# An antibody Fv against a helix-turn-helix domain protein

The target, a helix-turn-helix domain protein or one domain of it: MFAMRYKMIGLKIAYYRKMRGYTQGQLAGKIGISTTYLGQIERGNNGKSYSLETLLSIAVGLDIDVNLLLSSSENI

The starting Fv: VH: QITLKESGPTLVKPTQTLTLTCTVSGFSLTSYSINWIRQPPGKALEWLGVIIDDDLKLYNAAFMSRLTITKDNSKNQVVLTMNNMDPVDTATYYCARVPQASGPLGFDYWGQGTLVTVSS VL: DIQMTQSPSSLSASVGDRVTITCKASQDIRKWLAWYQQKPGKAPKLLIYDASKRYTGVPDRFSGSGYGTDFTFTISSLQPEDIATYFCQQLNEIPPTFGQGTKLEIK

Predicted complex (target, then binder):
Amino acid sequence: MFAMRYKMIGLKIAYYRKMRGYTQGQLAGKIGISTTYLGQIERGNNGKSYSLETLLSIAVGLDIDVNLLLSSSENI
Amino acid sequence: QITLKESGPTLVKPTQTLTLTCTVSGFSLTSYSINWIRQPPGKALEWLGVIIDDDLKLYNAAFMSRLTITKDNSKNQVVLTMNNMDPVDTATYYCARVPQASGPLGFDYWGQGTLVTVSS
Amino acid sequence: DIQMTQSPSSLSASVGDRVTITCKASQDIRKWLAWYQQKPGKAPKLLIYDASKRYTGVPDRFSGSGYGTDFTFTISSLQPEDIATYFCQQLNEIPPTFGQGTKLEIK
């Protein structure tokens, strides 16, 4: 139901990860998930949900407010 | 050797579409994101947008209705298209790359810039 | 958007002087701030990132400090080649935004 929303979140994760200087492997390792799973999340996770804890862990790992990932101000 | 170079017209009439090309060397567009930034005369730099590794794009909300960024990895080129140009869009336009994942958090390599004048 | 306000907008100093420029963010940007040097007709050069880290090849006389909203850029001993405009940039959130710049001149 929220496929475009998950794509937007994934895009912002990728952007902020790059601007924080992390590879997918480095961020995934830092927050305790697989590199493959983080890669799926950054591509929108095929429109499938993931836990709020996962999203919050990503935000903590990136040292950003989670609301920056949830805002809808930027476009694909 | 890492280089970026902006090319395109330097004079555009109001309402016309601007197309600028950023040609890169010394790194792969599949590994780095290219940002477009402009600087109006005597004013602060303004970030326009970025094209990300997976060919996804983010635009500054102030410009997103008339802005398109595309890339061609085989030509090492990133193209900026900006519709409905106005004299207030007169600026020097730059492309810049985002550093490698373990590098500095800033725009470490910029093109020389190209001045685009919008006038009748 | 986060507004970045620099002070002063211009200044004149003598060779050997200590120069200080400040940058204030309209919201907390933690350490996610960069400083650039831009000479007339040239692209900006990255000097400082993460508020305080010098980019590769940047002379030791350039330094930065701050966290949150208030940031300082310092040239410890001004050299003739340091004539430029200096500006800050926040990278905490999209869109990354820039200060208006500080024009530095030699007396």

The site took in a helical stretch from Leu11 to Arg20, the loop at Gly21, a patch from Leu62 to Leu68, and the C-terminal tail. Binder residues carry a VH or VL label, and all others are the target's. Numbering is sequential along each chain.

Every structure and outcome here was predicted by computation, and none was measured. Each round made one change to the reference, the best design up to that point.

## CDR-L3 and the tip of CDR-H3

Round 1, VL p.Ile94Asn, replaced an isoleucine that lay against Tyr15, Tyr16 and Glu74, its backbone hydrogen-bonded to Tyr16. The variant scored level with the reference and was not kept. Asparagine touched only Tyr15 but hydrogen-bonded to it, perhaps offsetting the losses.

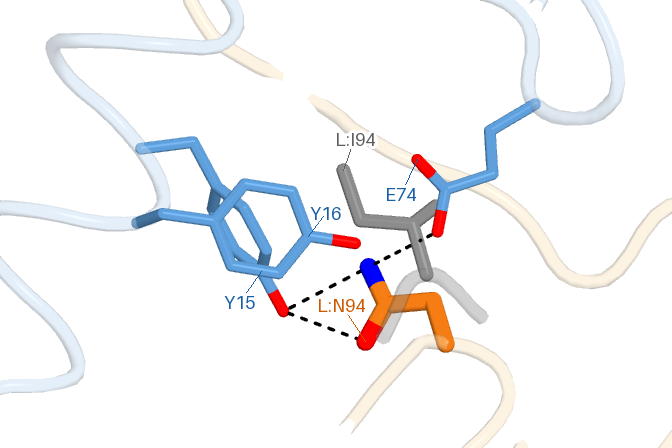
VL p.Ile94Asn, with the old side chain in gray, the new in orange, and target Tyr15, Tyr16 and Glu74 in blue. Here and below, any dashes link polar atoms that lie close in one sampled model; the text goes by what most predictions agree on, which may be fewer bonds.

In round 2, VL p.Asn92Phe changed a residue whose only contact was a backbone hydrogen bond to Arg20. It scored about the same, so the reference stood. The bond remained and the ring reached Ile64 and Leu68, but VL Arg30 lost Ile64 and VH Val98 lost Met19, apparently an even trade.

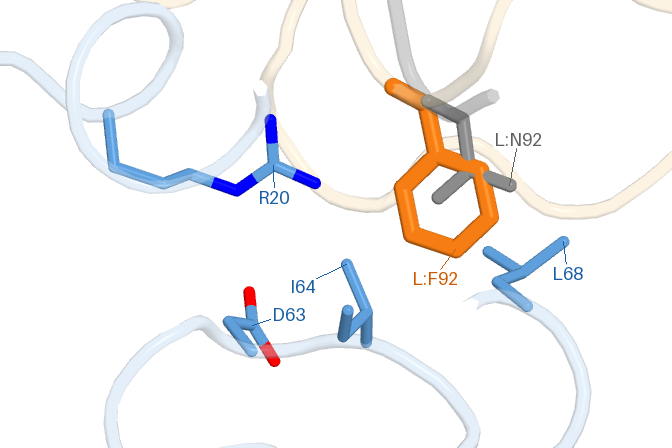
VL p.Asn92Phe beside Arg20, Ile64 and Leu68.

Round 3 tried VH p.Ala101Arg, where alanine just grazed Gly21, Tyr22 and Thr23. This scored far below the reference. The complex could not be modelled reliably, so it is only a guess that arginine was too large to sit so near the target loop.

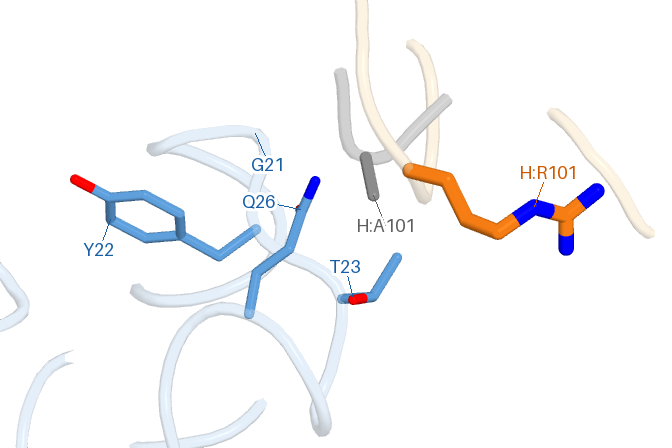
VH p.Ala101Arg near Gly21, Tyr22, Thr23 and Gln26.

VL p.Leu91Asp, in round 4, replaced a leucine that rested on Met19 and hydrogen-bonded to Arg20 through its backbone. The design scored below the reference. Again no dependable structure emerged, though burying a carboxylate against methionine would probably be costly.

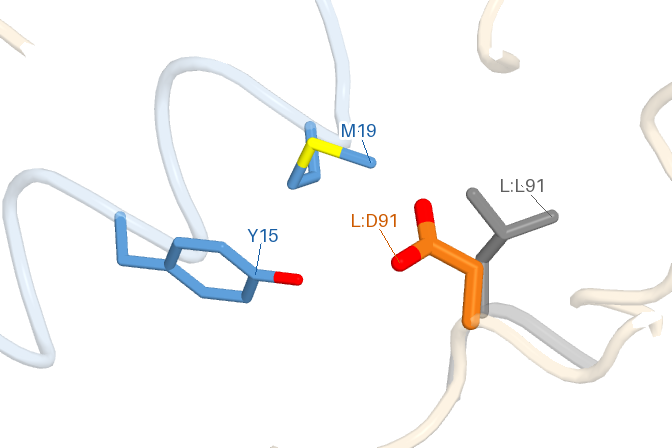
VL p.Leu91Asp with Tyr15 and Met19.

Round 5 made VL p.Asn92Tyr, at the asparagine whose backbone held Arg20. It scored above the reference and took its place. Tyrosine kept that bond, covered Ile64 and Leu68, and hydrogen-bonded to the backbone of Asp65, while VL Arg30 lost Ile64. Since phenylalanine had packed similarly without benefit, the hydroxyl likely made the difference.

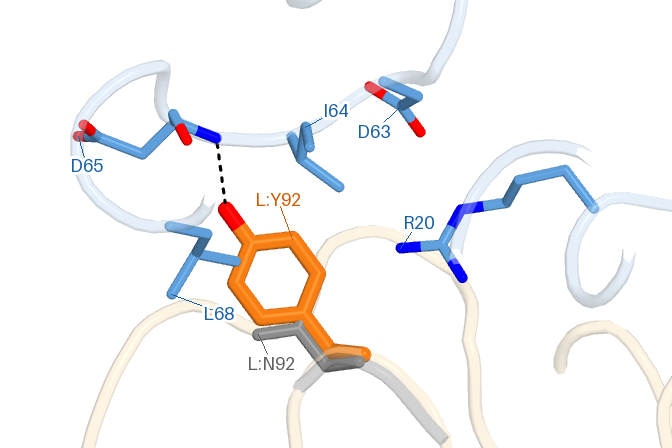
VL p.Asn92Tyr among Arg20, Ile64, Asp65 and Leu68.

## The heavy-chain loops

Round 6, VH p.Leu105Ala, shortened a side chain that touched Met19. Scoring above the reference, it was carried forward alongside VL Tyr92. Alanine lay against Arg20 instead, and the smaller residue may have let CDR-H3 settle more comfortably against the end of the helix.

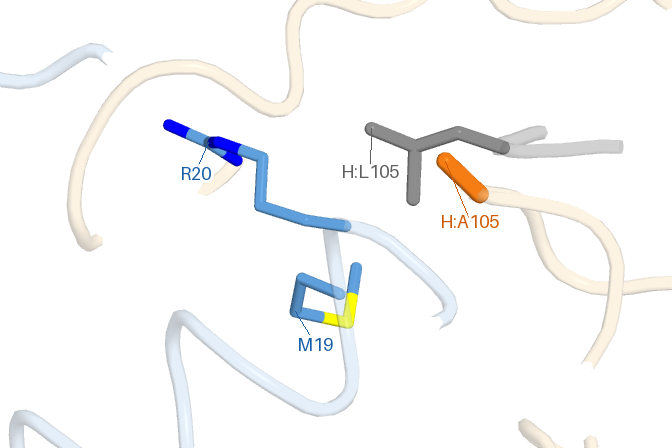
VH p.Leu105Ala beside Met19 and Arg20.

In round 7, VH p.Lys57Met replaced a lysine that only brushed Leu11, Asn75 and Ile76. The two designs scored alike, and lysine stayed. Although VH Ser102 gained a hydrogen bond to Gln26, methionine remained just as peripheral, which probably explains the indifference.

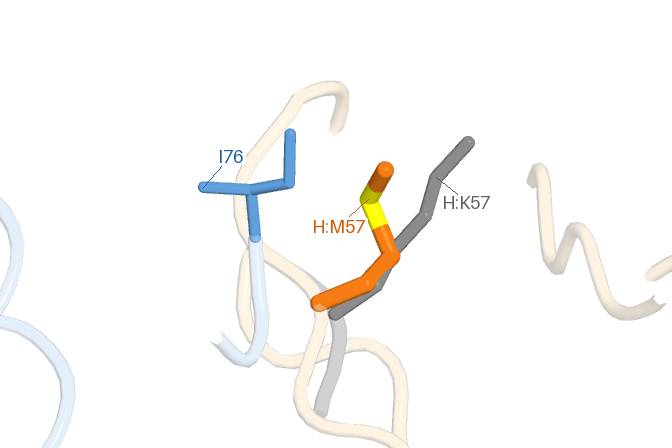
VH p.Lys57Met near Ile76.

## The light chain around Arg20 and Asp63

Round 8, VL p.Tyr92Arg, exchanged the tyrosine that covered Ile64 and Leu68 and bonded to Asp65. The result scored below the reference. Arginine gave up those contacts and bonded to the Asp63 backbone, which VL Arg30 released. Its charge also sat close to Arg20, so repulsion may have compounded the lost packing.

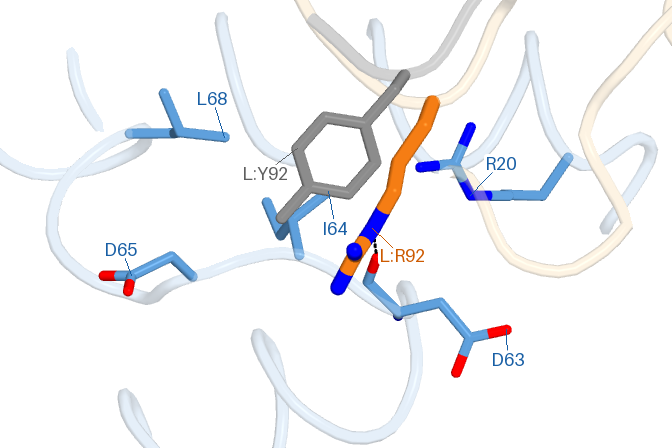
VL p.Tyr92Arg with Arg20, Asp63 and Asp65.

VL p.Leu91Ala, in round 9, trimmed the leucine lying on Met19. It too scored below the reference. The backbone bond to Arg20 survived but the Met19 contact did not, which, together with the aspartate result, suggested a need for nonpolar bulk here.

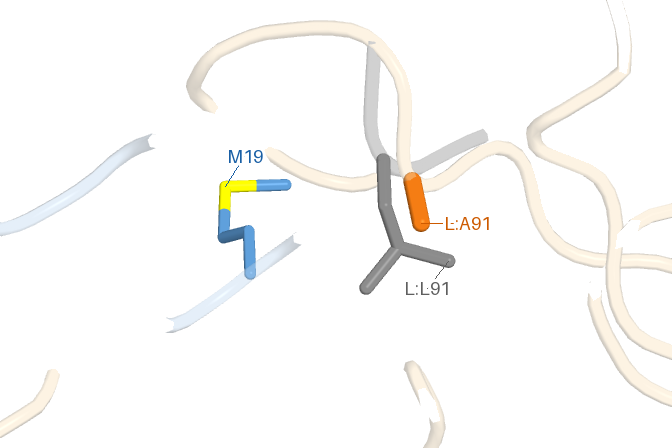
VL p.Leu91Ala beside Met19.

Round 10 introduced VL p.Trp32Glu, where tryptophan lay against Arg20 and Asp63 and hydrogen-bonded to the latter. Glutamate scored below tryptophan. It touched only Arg20, and VL Arg30 lost its bond to the Asp63 backbone. An acid was presumably a poor substitute for a broad ring able to donate a hydrogen bond.

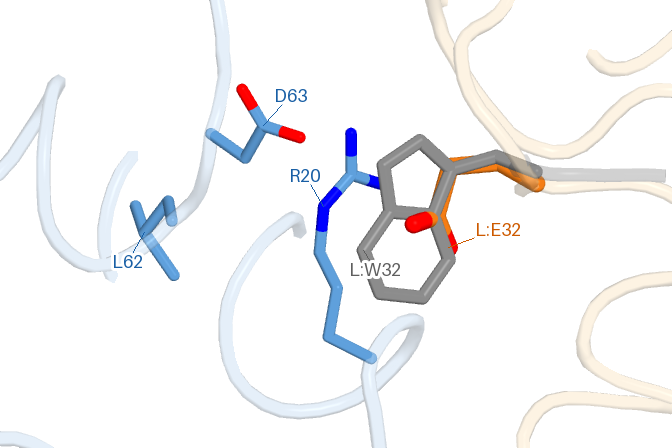
VL p.Trp32Glu near Arg20, Leu62 and Asp63.

In round 11, VL p.Tyr92His put a smaller ring where tyrosine met Ile64, Asp65 and Leu68. This variant scored below the reference. Only the backbone bond to Arg20 remained, as though histidine were too short and polar to use the patch.

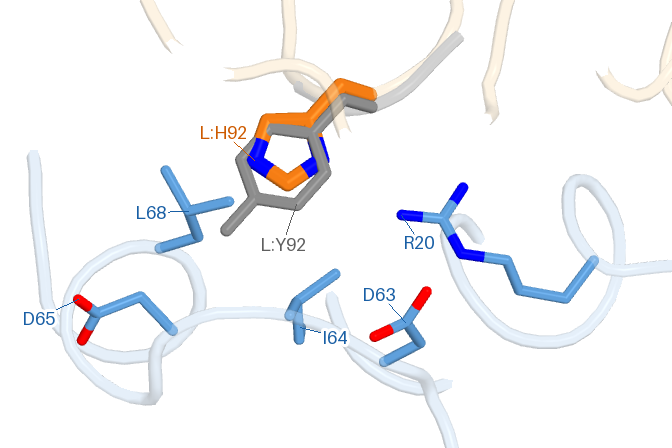
VL p.Tyr92His with Arg20, Ile64, Asp65 and Leu68.

Round 12, VL p.Tyr92Trp, offered the same three target residues a larger ring. It scored below the tyrosine design. Tryptophan kept the Arg20 bond and contacted Asp63, Ile64 and Leu68, but made no bond to Asp65, and VL Arg30 lost its packing and backbone bond with Asp63. Extra surface apparently could not replace a well-placed hydroxyl.

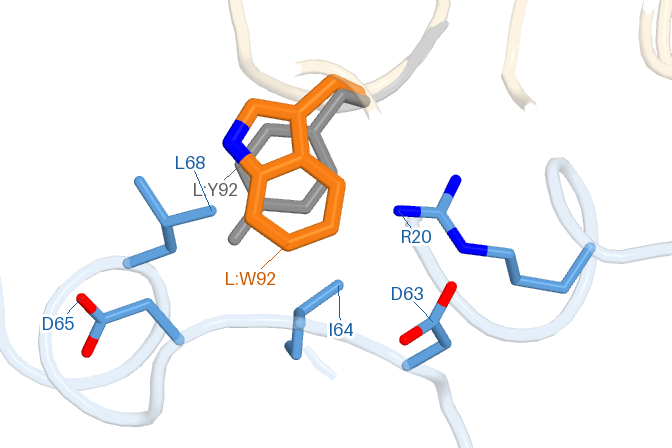
VL p.Tyr92Trp among Asp63, Ile64, Asp65 and Leu68.

## The Tyr15 face and CDR-L1

Round 13 tested VH p.Leu58Ile on a leucine touching Leu11 and Tyr15. It scored on a par with the reference and was set aside. Isoleucine kept Tyr15 and lost Leu11, suggesting that the latter contact was dispensable.

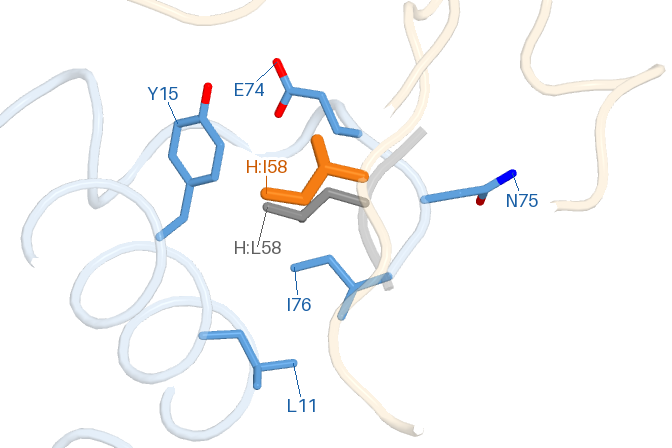
VH p.Leu58Ile beside Leu11 and Tyr15.

VL p.Arg30Leu, in round 14, replaced an arginine that engaged Asp63 through packing, a salt bridge and a hydrogen bond to its backbone. The design scored far below the reference. Leucine preserved only the packing, and VL Trp32 also lost its hydrogen bond to Asp63. The collapse of this polar network probably outweighed a new bond from VH Gln100 to Lys18.

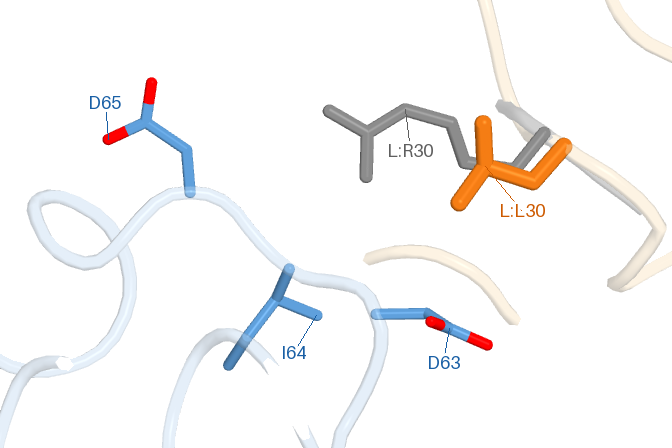
VL p.Arg30Leu with Asp63, Ile64 and Asp65.

Round 15 made VL p.Ile94Phe, where isoleucine now sat against Tyr15 and Tyr16. Phenylalanine scored below the reference. It retained Tyr15 and the backbone bond to Tyr16 but no longer packed against Tyr16, and VH Leu58 lost Leu11. The rigid ring may have fitted poorly where the two chains met.

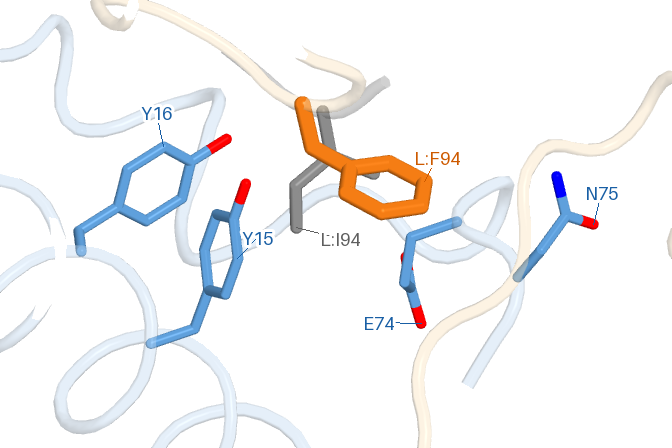
VL p.Ile94Phe near Tyr15, Tyr16 and Glu74.

In round 16, VL p.Trp32Gln put a neutral amide in place of the ring spanning Arg20 and Asp63. This scored below the reference. Like glutamate, glutamine reached only Arg20 and cost VL Arg30 its bond to the Asp63 backbone, so the missing indole seemed a better explanation than charge.

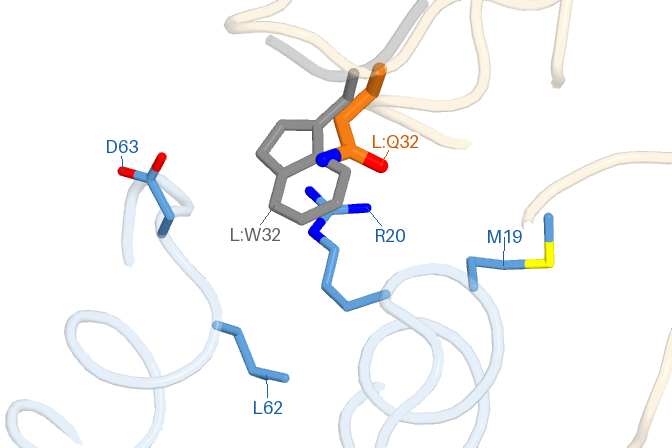
VL p.Trp32Gln beside Arg20 and Asp63.

Round 17, VL p.Ile94Lys, placed a charge where isoleucine met Tyr15 and Tyr16. It scored about even with the reference, which was retained. Lysine kept Tyr15 and the backbone bond to Tyr16, and formed a salt bridge with Glu74. Elsewhere VH Trp47 reached Tyr15, VH Ser102 bonded to Gln26 and VH Gly103 to Gly21. These contacts did not explain the lack of a gain.

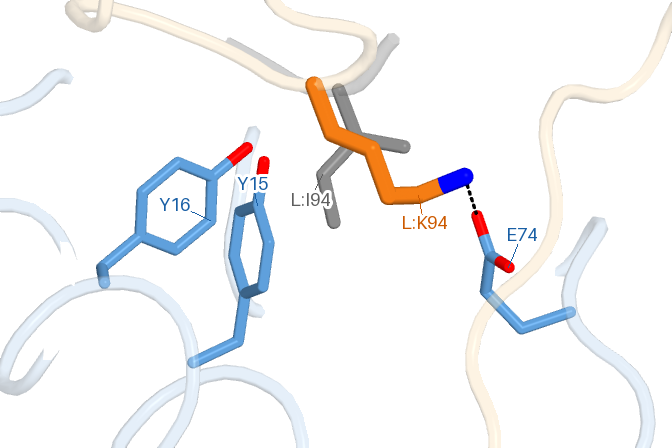
VL p.Ile94Lys with Tyr15, Tyr16 and Glu74.

## CDR-H3 and the Gly21 loop

Round 18, VH p.Pro104Val, changed a proline that had no consistent contact with the target. The variant scored above the reference and replaced it. Valine itself only skimmed Met19, Arg20 and Gly21. However, the VH Ala101 backbone gained hydrogen bonds to Gln26 and the Gly21 backbone, and VH Gln100 traded packing against Lys18 for a bond to its backbone. VH Ala105 lost Arg20, and VL Leu91 lost Met19. Removing proline's constraint probably let the loop align its backbone with the target's.

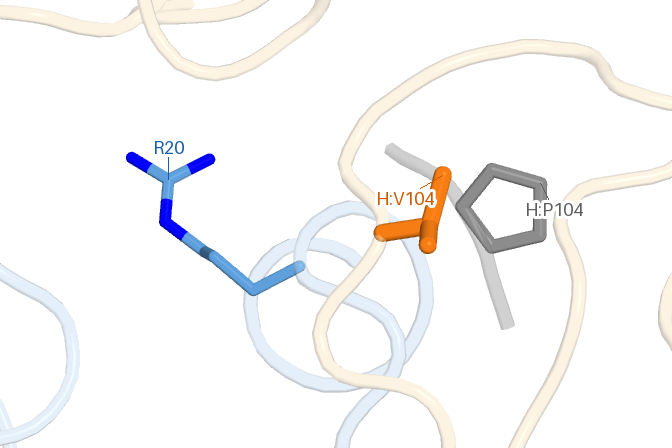
VH p.Pro104Val near Arg20.

## The whole interface

The best design combined VL p.Asn92Tyr, VH p.Leu105Ala and VH p.Pro104Val. It scored far above the starting Fv, and its interface was predicted with confidence.

Its sequence: VH: QITLKESGPTLVKPTQTLTLTCTVSGFSLTSYSINWIRQPPGKALEWLGVIIDDDLKLYNAAFMSRLTITKDNSKNQVVLTMNNMDPVDTATYYCARVPQASGVAGFDYWGQGTLVTVSS VL: DIQMTQSPSSLSASVGDRVTITCKASQDIRKWLAWYQQKPGKAPKLLIYDASKRYTGVPDRFSGSGYGTDFTFTISSLQPEDIATYFCQQLYEIPPTFGQGTKLEIK

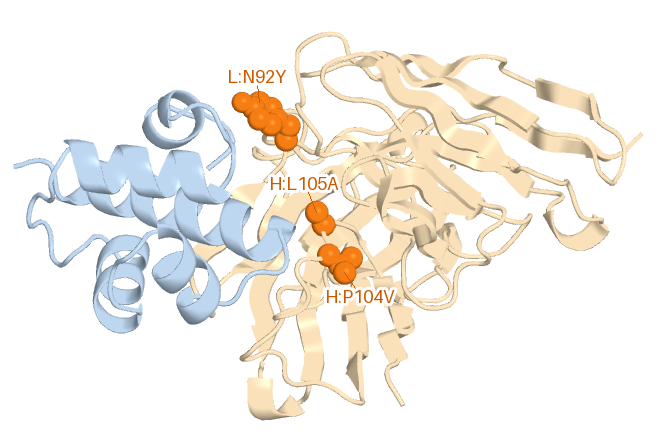
The final complex, with the target in pale blue, the binder in pale orange, and side chains differing from the start as orange spheres.

Around Asp63, the predictions favored arginine at VL 30 for its salt bridge and hydrogen bond, supported by tryptophan at VL 32. At VL 92 they favored tyrosine, the only residue tried that both covered Ile64 and Leu68 and bonded to Asp65. Leucine was preferred at VL 91, although its Met19 contact was absent from the final model.

In CDR-H3 they favored alanine over arginine at VH 101, valine over proline at VH 104 and alanine over leucine at VH 105, giving a loop whose backbone paired with Gly21. The Tyr15 face, covered by aliphatic side chains, was more tolerant: VH 58 accepted isoleucine, and VL 94 accepted asparagine or lysine.

By these predictions, the main things to avoid were losing the arginine at VL 30 and placing one at VH 101. Smaller penalties came from removing the VL 32 indole, replacing the VL 92 tyrosine, making VL 91 small or acidic, or putting phenylalanine at VL 94.